How does a loop hold on to a surface where greasy side chains lie among charged ones? It has to cover the hydrophobic patches while leaving the nearby polar groups with partners. That is the problem posed by this site, a strand and its neighboring helices on the Campylobacter type III restriction-modification system EcoPI enzyme mod. The binder is a 118-residue nanobody. Every structure and outcome here is a prediction, with no binding experiment behind it.

Target sequence: MTALLTTFAVYDGIKLTDEPKRVDLEGYEGYYAQKKLYLINENFNGKNLKALVEKIDSDKEFAPEKIVIYEPSFESSRWRELDEVIKNYANKKNLQISLIARH

Starting nanobody: EVQLVESGGGLVQPGGSLRLSCTASGMIYNIKTMGWYRQAPGNQRELAATISGGGSTNYADSVKGRFTISRDKNTVYLQMNSLKPEDTAVYYCHLLLREGPNVEHEYWGQGTQVTVSS

Predicted starting complex, target first:
Amino acid sequence: MTALLTTFAVYDGIKLTDEPKRVDLEGYEGYYAQKKLYLINENFNGKNLKALVEKIDSDKEFAPEKIVIYEPSFESSRWRELDEVIKNYANKKNLQISLIARH
Amino acid sequence: EVQLVESGGGLVQPGGSLRLSCTASGMIYNIKTMGWYRQAPGNQRELAATISGGGSTNYADSVKGRFTISRDKNTVYLQMNSLKPEDTAVYYCHLLLREGPNVEHEYWGQGTQVTVSS
Repeated sequence: MTALLTTFAVYDGIKLTDEPKRVDLEGYEGYYAQKKLYLINENFNGKNLKALVEKIDSDKEFAPEKIVIYEPSFESSRWRELDEVIKNYANKKNLQISLIARH
Repeated sequence: EVQLVESGGGLVQPGGSLRLSCTASGMIYNIKTMGWYRQAPGNQRELAATISGGGSTNYADSVKGRFTISRDKNTVYLQMNSLKPEDTAVYYCHLLLREGPNVEHEYWGQGTQVTVSS
């Protein structure tokens, strides 16, 4: 877990001394830094997705421009749902949020 | 599944040349960019060069005029001339595939070592 997050942070040029902040999404732990949200853990579900949208909507300090998922941790139907929900939300709010499926 | 296979690294004297290649195999569609990032010991990974699906290139300032990126279908090449000790790093092939307007799939190679030393 920690090793994978470190690897992703290195890929994105995030210094290890500025490690991503933990973000709780109704029991699912994401990681946030430099407007990038990392979803690398297994078992992301619809409750977590709802919490994600609510946090973006309510927390001014949480404004991801990219959502990076670790593709092997997600069932295909689950990350497709994430894509659709985030796309619709971003369009409604006139935001730019990209999804990166990192393999 | 998509795989990136890199080759061409090695040991070379300052002023020398190397040519890196990387072939993407599997179902390759809608290439946004292919390219090379590099990482020296103790440093963050940095862009060296990228080429878009349409052929537009982008280079780090530190390699402009010395490195040339090119692509033939699913194979990307990096011609590295006038190599300096500062170019010593592991070079990673990078592939971005576009799926629709908001989704990208990202792949990294295993890396190939380039060492510039007398």

Numbering runs sequentially along each chain rather than following an antibody scheme. At the start, the binder's CDR3 loop pairs backbone to backbone with target Leu99, Ala101 and His103, and reaches across to helical Trp79 and Asp83. The binder's framework meets target Tyr11 and Gly13. Each trial mutates the best design so far, called the template, and is compared with it.

Is Glu104→Ser/Glu106→Arg positive, negative or null for affinity?

Result: Negative, the prediction says. Both CDR3 glutamates pair with the target strand, and Glu106 forms a salt bridge with target Arg102. The variant has no reliable pose. Arginine facing arginine is a plausible cause, though the serine may contribute.

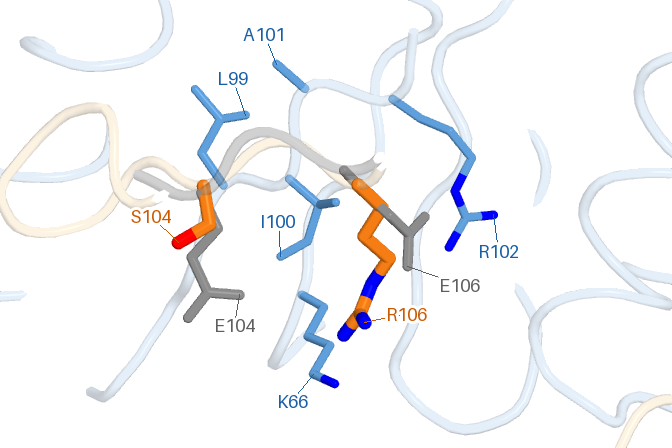
Glu104→Ser/Glu106→Arg overlaid on the template's pose near target Ile100 and Arg102, with old side chains gray, new ones orange and target residues blue. The close-ups each come from a single predicted structure, whose polar contacts are dashed; the text follows the consensus of the predictions, so the two can differ.

Does Val103→Ile/Glu104→Ala damage the interface?

Result: No, predicted binding improves greatly, and this becomes the template. Ile103 keeps valine's contacts with target Trp79, Asp83 and Leu99, adding packing on Ala101 and a backbone hydrogen bond to Asp83. Ala104 gives up touching target Ile100 but preserves the strand pairing. Binder Glu99 now meets target Trp79, while binder Asn102 loses its backbone bond to target Leu99. Isoleucine's extra carbon may fill the hydrophobic patch better, but the two mutations cannot be separated.

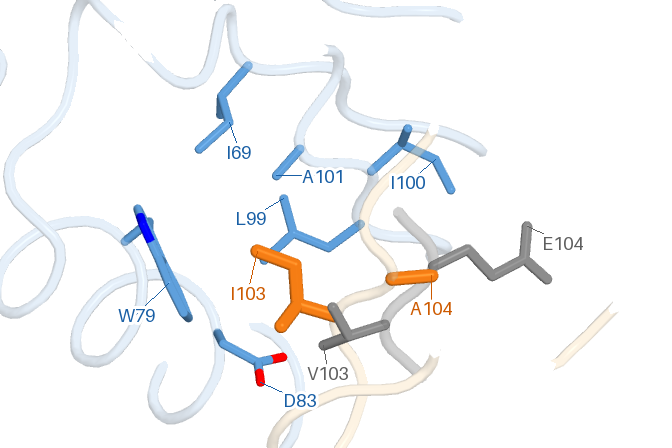
Val103→Ile/Glu104→Ala beside target Trp79, Asp83, Leu99 and Ala101.

Does Asn102→Phe/Glu106→Asp gain or lose affinity?

Result: It loses a great deal of predicted affinity. In the template, binder Asn102 lies against target Lys87 and hydrogen-bonds to Asp83 and the Ile97 backbone. Phenylalanine has no polar side chain to offer, and aspartate shortens the reach toward target Arg102. With no dependable pose, either could be responsible.

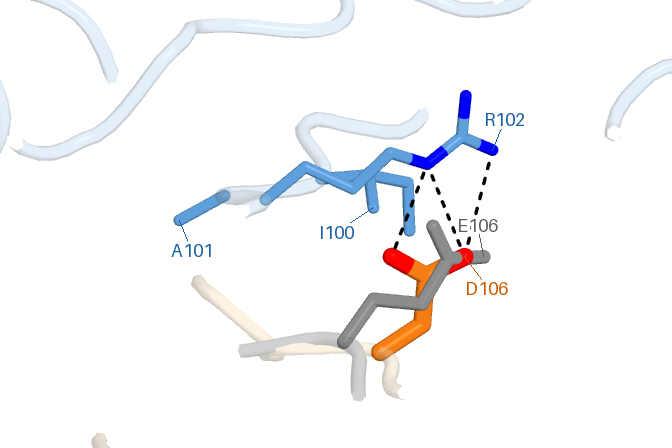
Glu106→Asp beside target Ile100, Ala101 and Arg102.

How does Asn102→Phe/His105→Ser compare with the template?

Result: It probably underperforms. Phe102 packs against target Lys87 and Ala90 but drops the hydrogen bond to Ile97. Ser105 still bonds to target His103, without histidine's packing on that residue, Trp79 and Ala101. The new aromatic contact apparently fails to cover the losses.

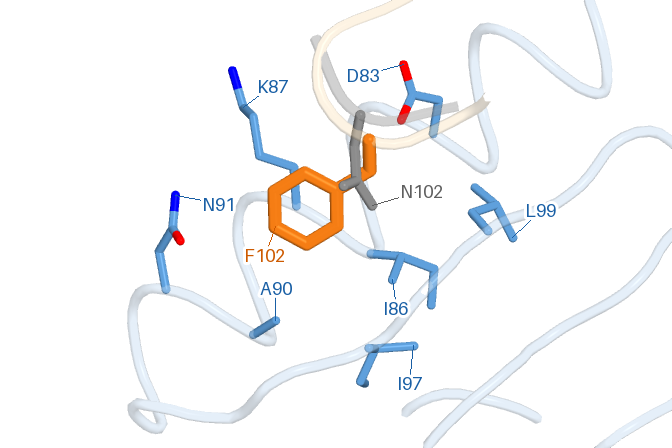
Asn102→Phe near target Lys87, Ala90 and Ile97.

Does Leu96→Val/Glu106→Val make the association less stable?

Result: Yes, much less stable in the model, which finds no convincing pose. Binder Leu96, early in CDR3, only grazed target Ile100. The likelier cost is at 106, where valine cannot form a salt bridge with target Arg102.

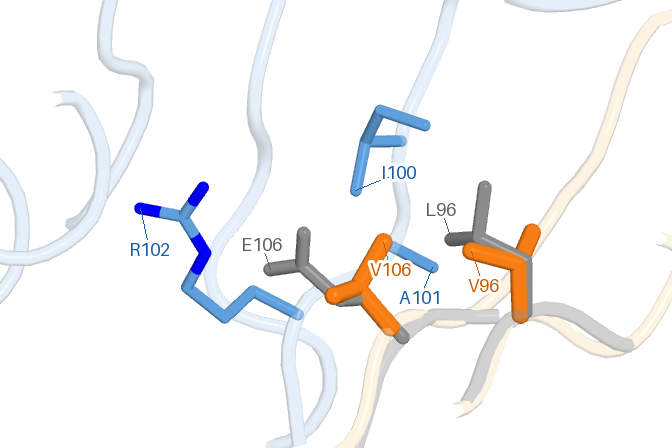
Leu96→Val/Glu106→Val overlaid on the template's pose near target Ile100 and Arg102.

Would Asn102→Phe/Ile103→Val be a step backward?

Result: Yes, predicted binding worsens sharply, and the pose becomes uncertain. The pair removes the amide beside target Ile97 and trims the side chain lying on target Trp79 and Leu99, perhaps loosening two adjacent anchors at once.

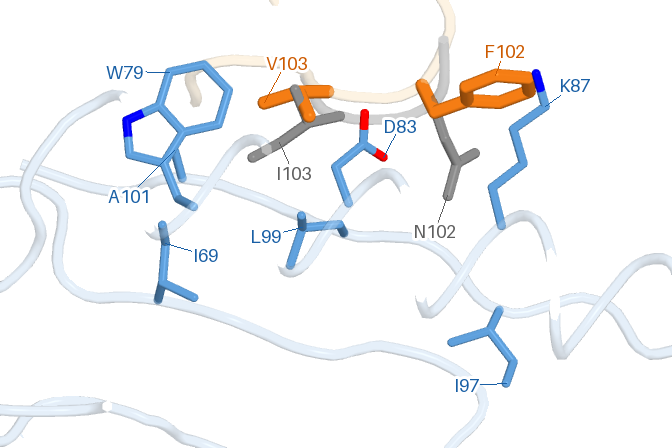
Asn102→Phe/Ile103→Val near target Trp79, Lys87, Ile97 and Leu99.

Should Pro101→Thr/His105→Ile be rated positive, negative or null?

Result: Negative, most likely. Where proline simply rested on target Asp83, Thr101 hydrogen-bonds to it and reaches Lys87. But Ile105 only brushes target Ala101, losing histidine's contacts with Trp79 and His103, and binder Glu106 loses its backbone bond to target His103. The losses along the strand seem to outweigh the gains on the helix.

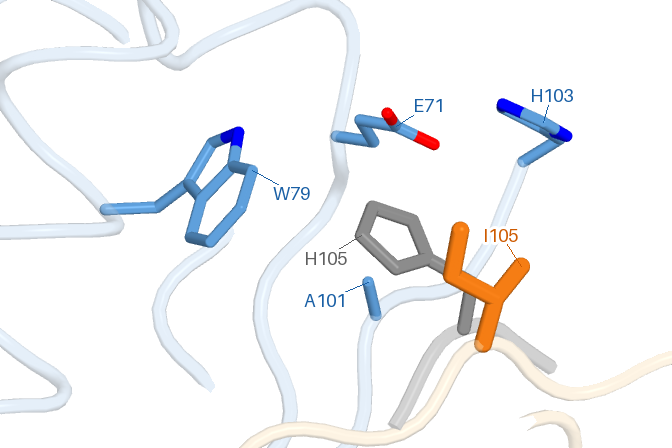
His105→Ile near target Trp79, Ala101 and His103.

Does Pro101→Gln/Asn102→His harm the interface?

Result: Yes, binding is expected to suffer badly. Gln101 makes no lasting contact where proline touched target Asp83. His102 packs on target Asp83 and Lys87 and bonds to the lysine, but asparagine's bonds to Asp83 and Ile97 are gone. Polarity alone may not be enough at 102.

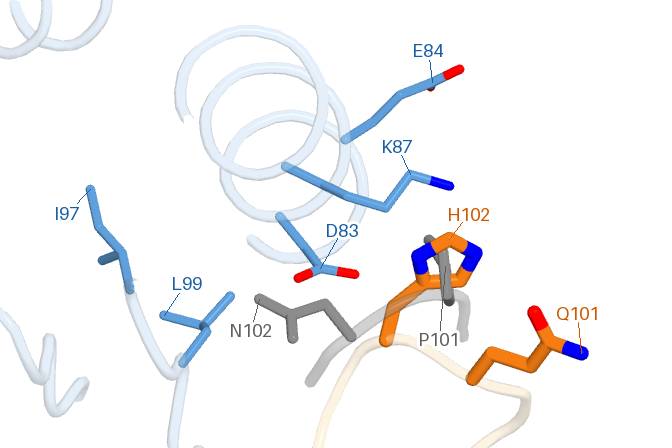
Pro101→Gln/Asn102→His near target Asp83, Lys87 and Ile97.

Is affinity gained or lost with Gly100→Asp/Asn102→Phe/Tyr107→Pro?

Result: Lost, by a wide predicted margin, with no trustworthy pose. Asp100 puts an acid where glycine skimmed target Asp83, and Phe102 again removes the amide. Pro107 replaces a tyrosine that packed on and bonded to target His103, and constrains the backbone. Any of these could hurt.

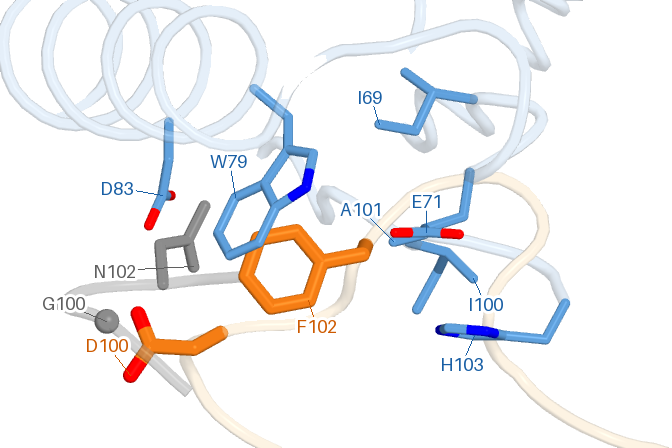
Gly100→Asp and Asn102→Phe overlaid on the template's pose near target Trp79 and Asp83.

How does Ala104→Leu/Tyr107→Glu fare against the template?

Result: It probably falls far short, and the model cannot place it with confidence. Ala104 bound target Leu99 and Ala101 through its backbone, while Tyr107 lay against target His103. Leucine might crowd the pairing and glutamate removes the ring, but the contacts do not settle the cause.

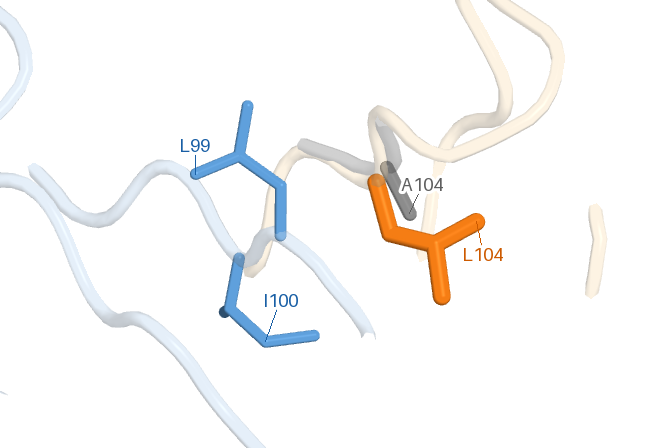
Ala104→Leu beside target Leu99 and Ile100.

Does Pro101→Val/Ile103→Val/Ala104→Glu destabilize the complex?

Result: Yes, computed stability drops steeply. Val101 finds no steady partner. Glu104 regains target Ile100, but Val103 loses target Ala101 and the bond to Asp83. Binder Glu99 also leaves target Trp79, and binder Asn102 leaves target Lys87. Two of these mutations restore starting residues, which suggests that the Ile103/Ala104 pair helps seat the whole loop.

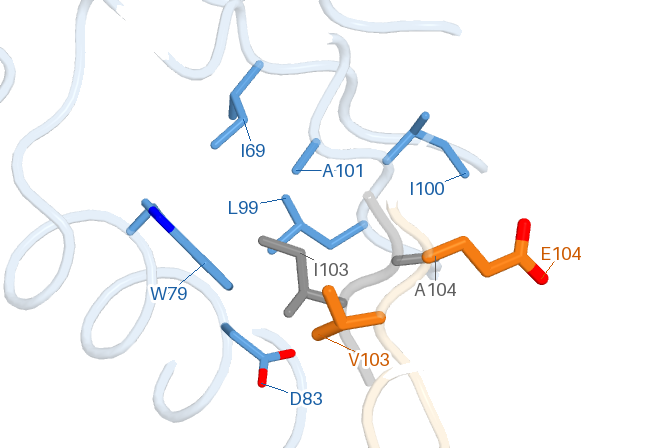
Ile103→Val/Ala104→Glu near target Trp79, Asp83, Ile100 and Ala101.

Would Glu99→Lys/Glu106→Asp set the binder back?

Result: No, it is a predicted step forward and the new template. At CDR3 position 99, lysine trades glutamate's salt bridge with target Arg80 for one with Glu71, keeping Trp79 and adding Ala101. Asp106 retains the bridge to target Arg102, though not the backbone bond to His103. Binder His105 leaves target Trp79 and gains contacts with Glu71, Ala101 and Arg102, while binder Tyr107 lets go of target His103. The new charge pair may drive the gain. Aspartate, which fared poorly alongside Phe102, is evidently acceptable here.

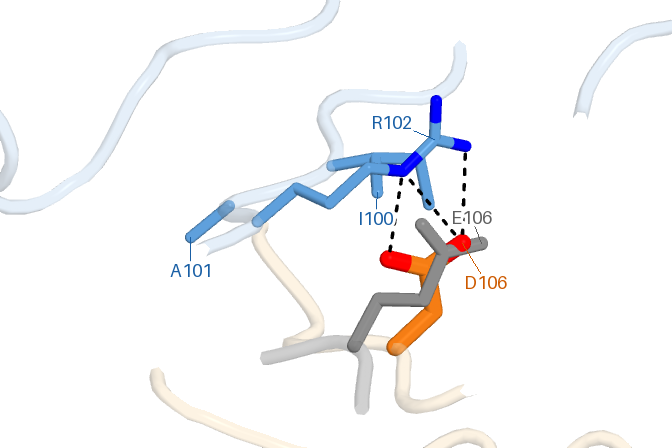
Glu106→Asp next to target Ile100, Ala101 and Arg102.

Is Thr33→Glu/Pro101→Val/His105→Ser positive, negative or null for binding?

Result: Positive, most likely, and all three carry forward. Proline only grazed the helix, whereas Val101 packs on target Asp83, Glu84 and Lys87. It also hydrogen-bonds to Asp83 through its backbone, which, unlike proline's, has an NH to donate. Binder Ile103 picks up target Ile100. Ser105 gives up histidine's bonds and packing, barely reaching target Glu71 and Ala101. Position 33, in CDR1, has no steady contact before or after. Both Val101 and Ser105 appeared in losing variants, so their value seems to depend on their neighbors.

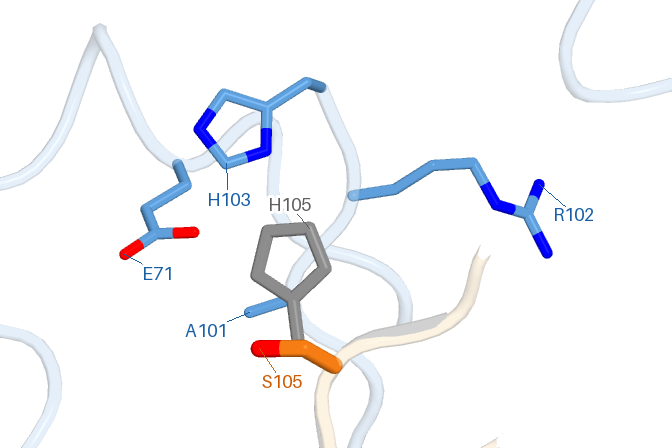
His105→Ser near target Glu71, Ala101, Arg102 and His103.

Does Gly100→Leu/Ile103→Leu weaken the interface?

Result: Yes, severely, by prediction. Leu100 packs on target Trp79, Arg80 and Asp83, far more than glycine did. Yet Leu103 stops packing on target Asp83, Ile100 and Ala101. Binder Val101 also loses target Asp83, and binder Lys99 loses target Ala101. Bulk at 100 may prop the loop up, or leucine may branch in the wrong place for 103.

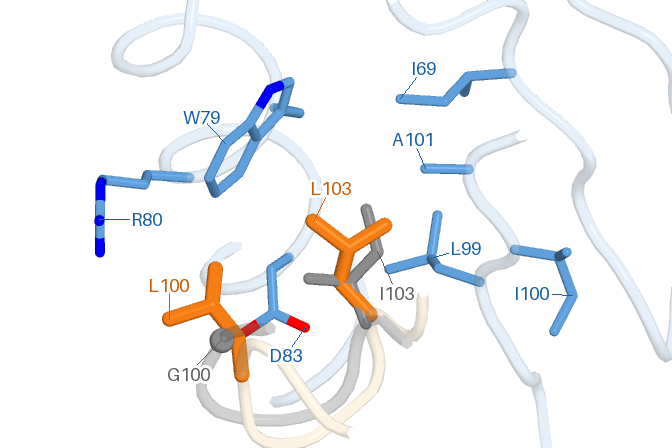
Gly100→Leu/Ile103→Leu near target Trp79, Arg80, Asp83 and Leu99.

Does affinity rise or fall with Asn102→Phe/Ser105→Trp/Asp106→Trp?

Result: It is predicted to fall a long way, and no credible pose emerges. The three aromatics remove the amide bonded to target Ile97 and the acid paired with target Arg102, and may crowd the strand near target Ala101.

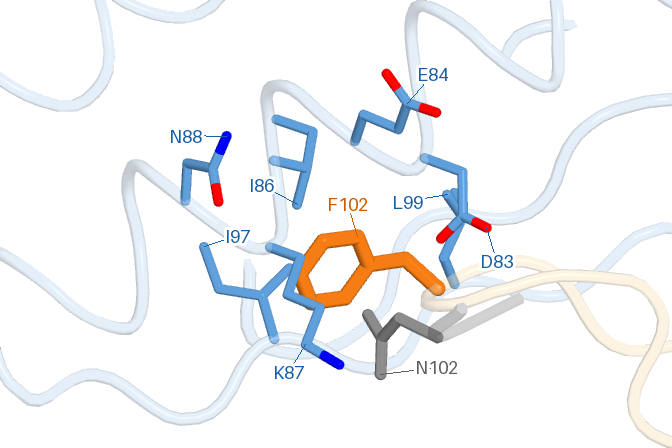
Asn102→Phe overlaid on the template's pose near target Asp83, Lys87 and Ile97.

How does Ile103→Met/Ala104→Arg measure up to the template?

Result: It probably does much worse. The pose shifts, and neither new residue keeps a steady contact. The packing around target Trp79 and the pairing with target Leu99 and Ala101 vanish at these positions, and binder Val101 loses target Glu84. Long, flexible side chains may suit this snug stretch poorly.

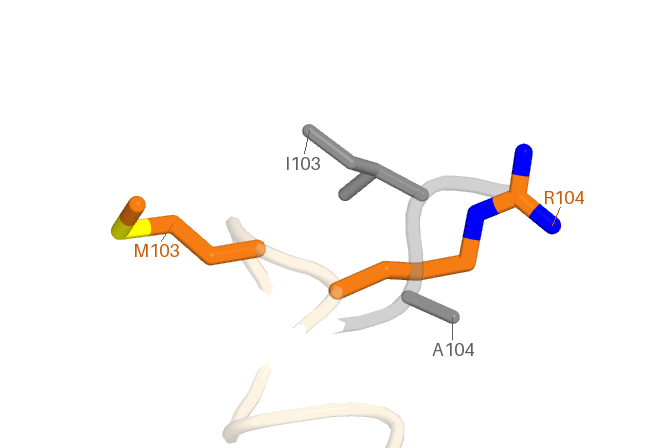
Ile103→Met/Ala104→Arg, with the template overlaid on the new pose and no target residue near enough to draw.

Is the association less stable with Gly100→Ala/Asn102→Gly/Asp106→Asn?

Result: Yes, far less in the prediction, with no well-defined pose. Ala100 adds a methyl near target Trp79 and Asp83, and Gly102 has no side chain to offer target Ile97. Asn106 keeps aspartate's shape but lacks the charge that attracted target Arg102. Their separate costs are unknown.

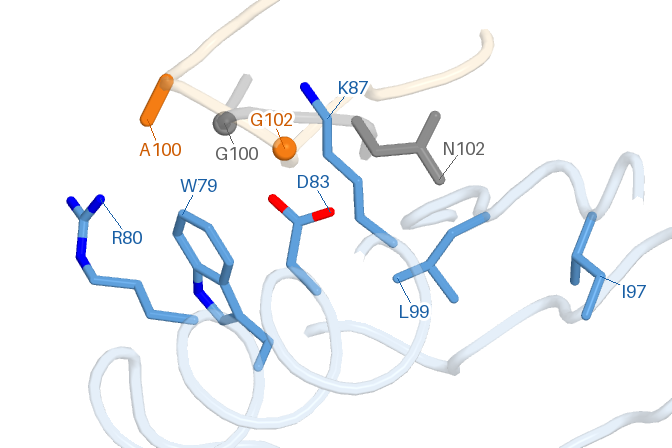
Gly100→Ala and Asn102→Gly overlaid on the template's pose near target Trp79, Asp83 and Ile97.

Would Val101→Pro/Ile103→Asn/Ser105→Thr be a backward move?

Result: Yes, a large one for modelled binding, and the pose is unresolved. Proline removes the backbone NH available to target Asp83, and asparagine brings a polar group to the greasy patch at target Trp79 and Leu99. Both look costlier than threonine's extra methyl at the lightly engaged 105.

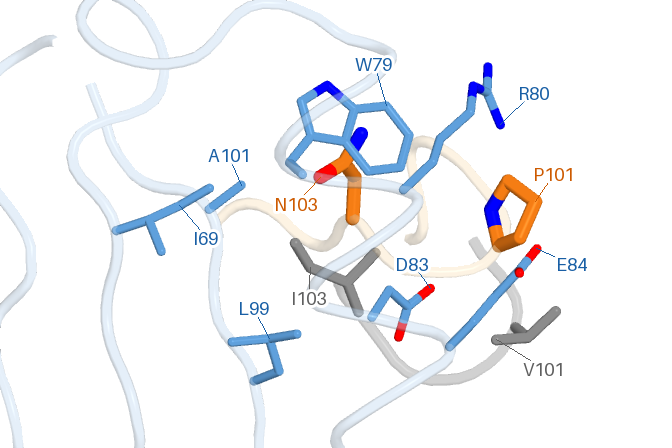
Val101→Pro/Ile103→Asn overlaid on the template's pose near target Trp79, Asp83 and Leu99.

The best design overall therefore carries Thr33→Glu/Glu99→Lys/Pro101→Val/Val103→Ile/Glu104→Ala/His105→Ser/Glu106→Asp. It is predicted to bind far better than the starting nanobody, with a confidently modelled interface.

Final nanobody: EVQLVESGGGLVQPGGSLRLSCTASGMIYNIKEMGWYRQAPGNQRELAATISGGGSTNYADSVKGRFTISRDKNTVYLQMNSLKPEDTAVYYCHLLLRKGVNIASDYWGQGTQVTVSS

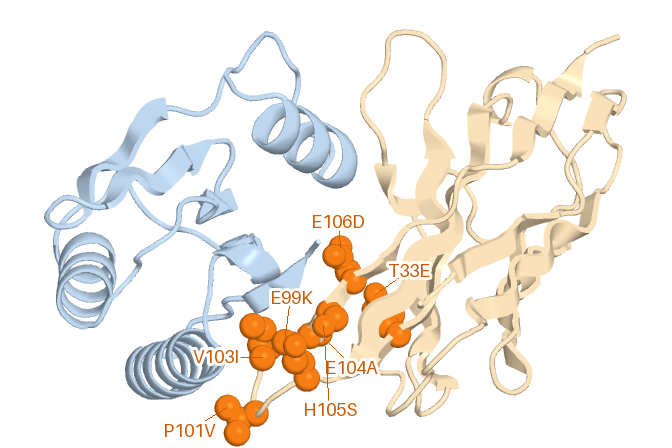
The final complex, with the target pale blue, the binder pale orange and side chains that differ from the start as orange spheres.

So what does this target want? The predictions favor a CDR3 that pairs with the strand while gripping the helix beside it. At the center, binder Ile103 covers target Trp79, Leu99, Ile100 and Ala101, and a small Ala104 supplies backbone pairing. Binder Val101 and Asn102 hold target Asp83 and Lys87, with the asparagine also bonding to the Ile97 backbone. Complementary charges flank this core: lysine at binder 99 for target Glu71, and an acid at binder 106 for target Arg102. Framework Gln44, Arg45 and Trp108, never mutated, cover target Tyr11, Gly13 and Lys15.

The predictions disfavor losing the acid at binder 106, replacing Asn102 or Ile103, and enlarging Gly100 or Ala104. Since mutations always came in groups, these are patterns rather than isolated effects. Across them, the favored side chains are those that let the whole loop stay seated, and a new local contact counts for little if its neighbors lose theirs.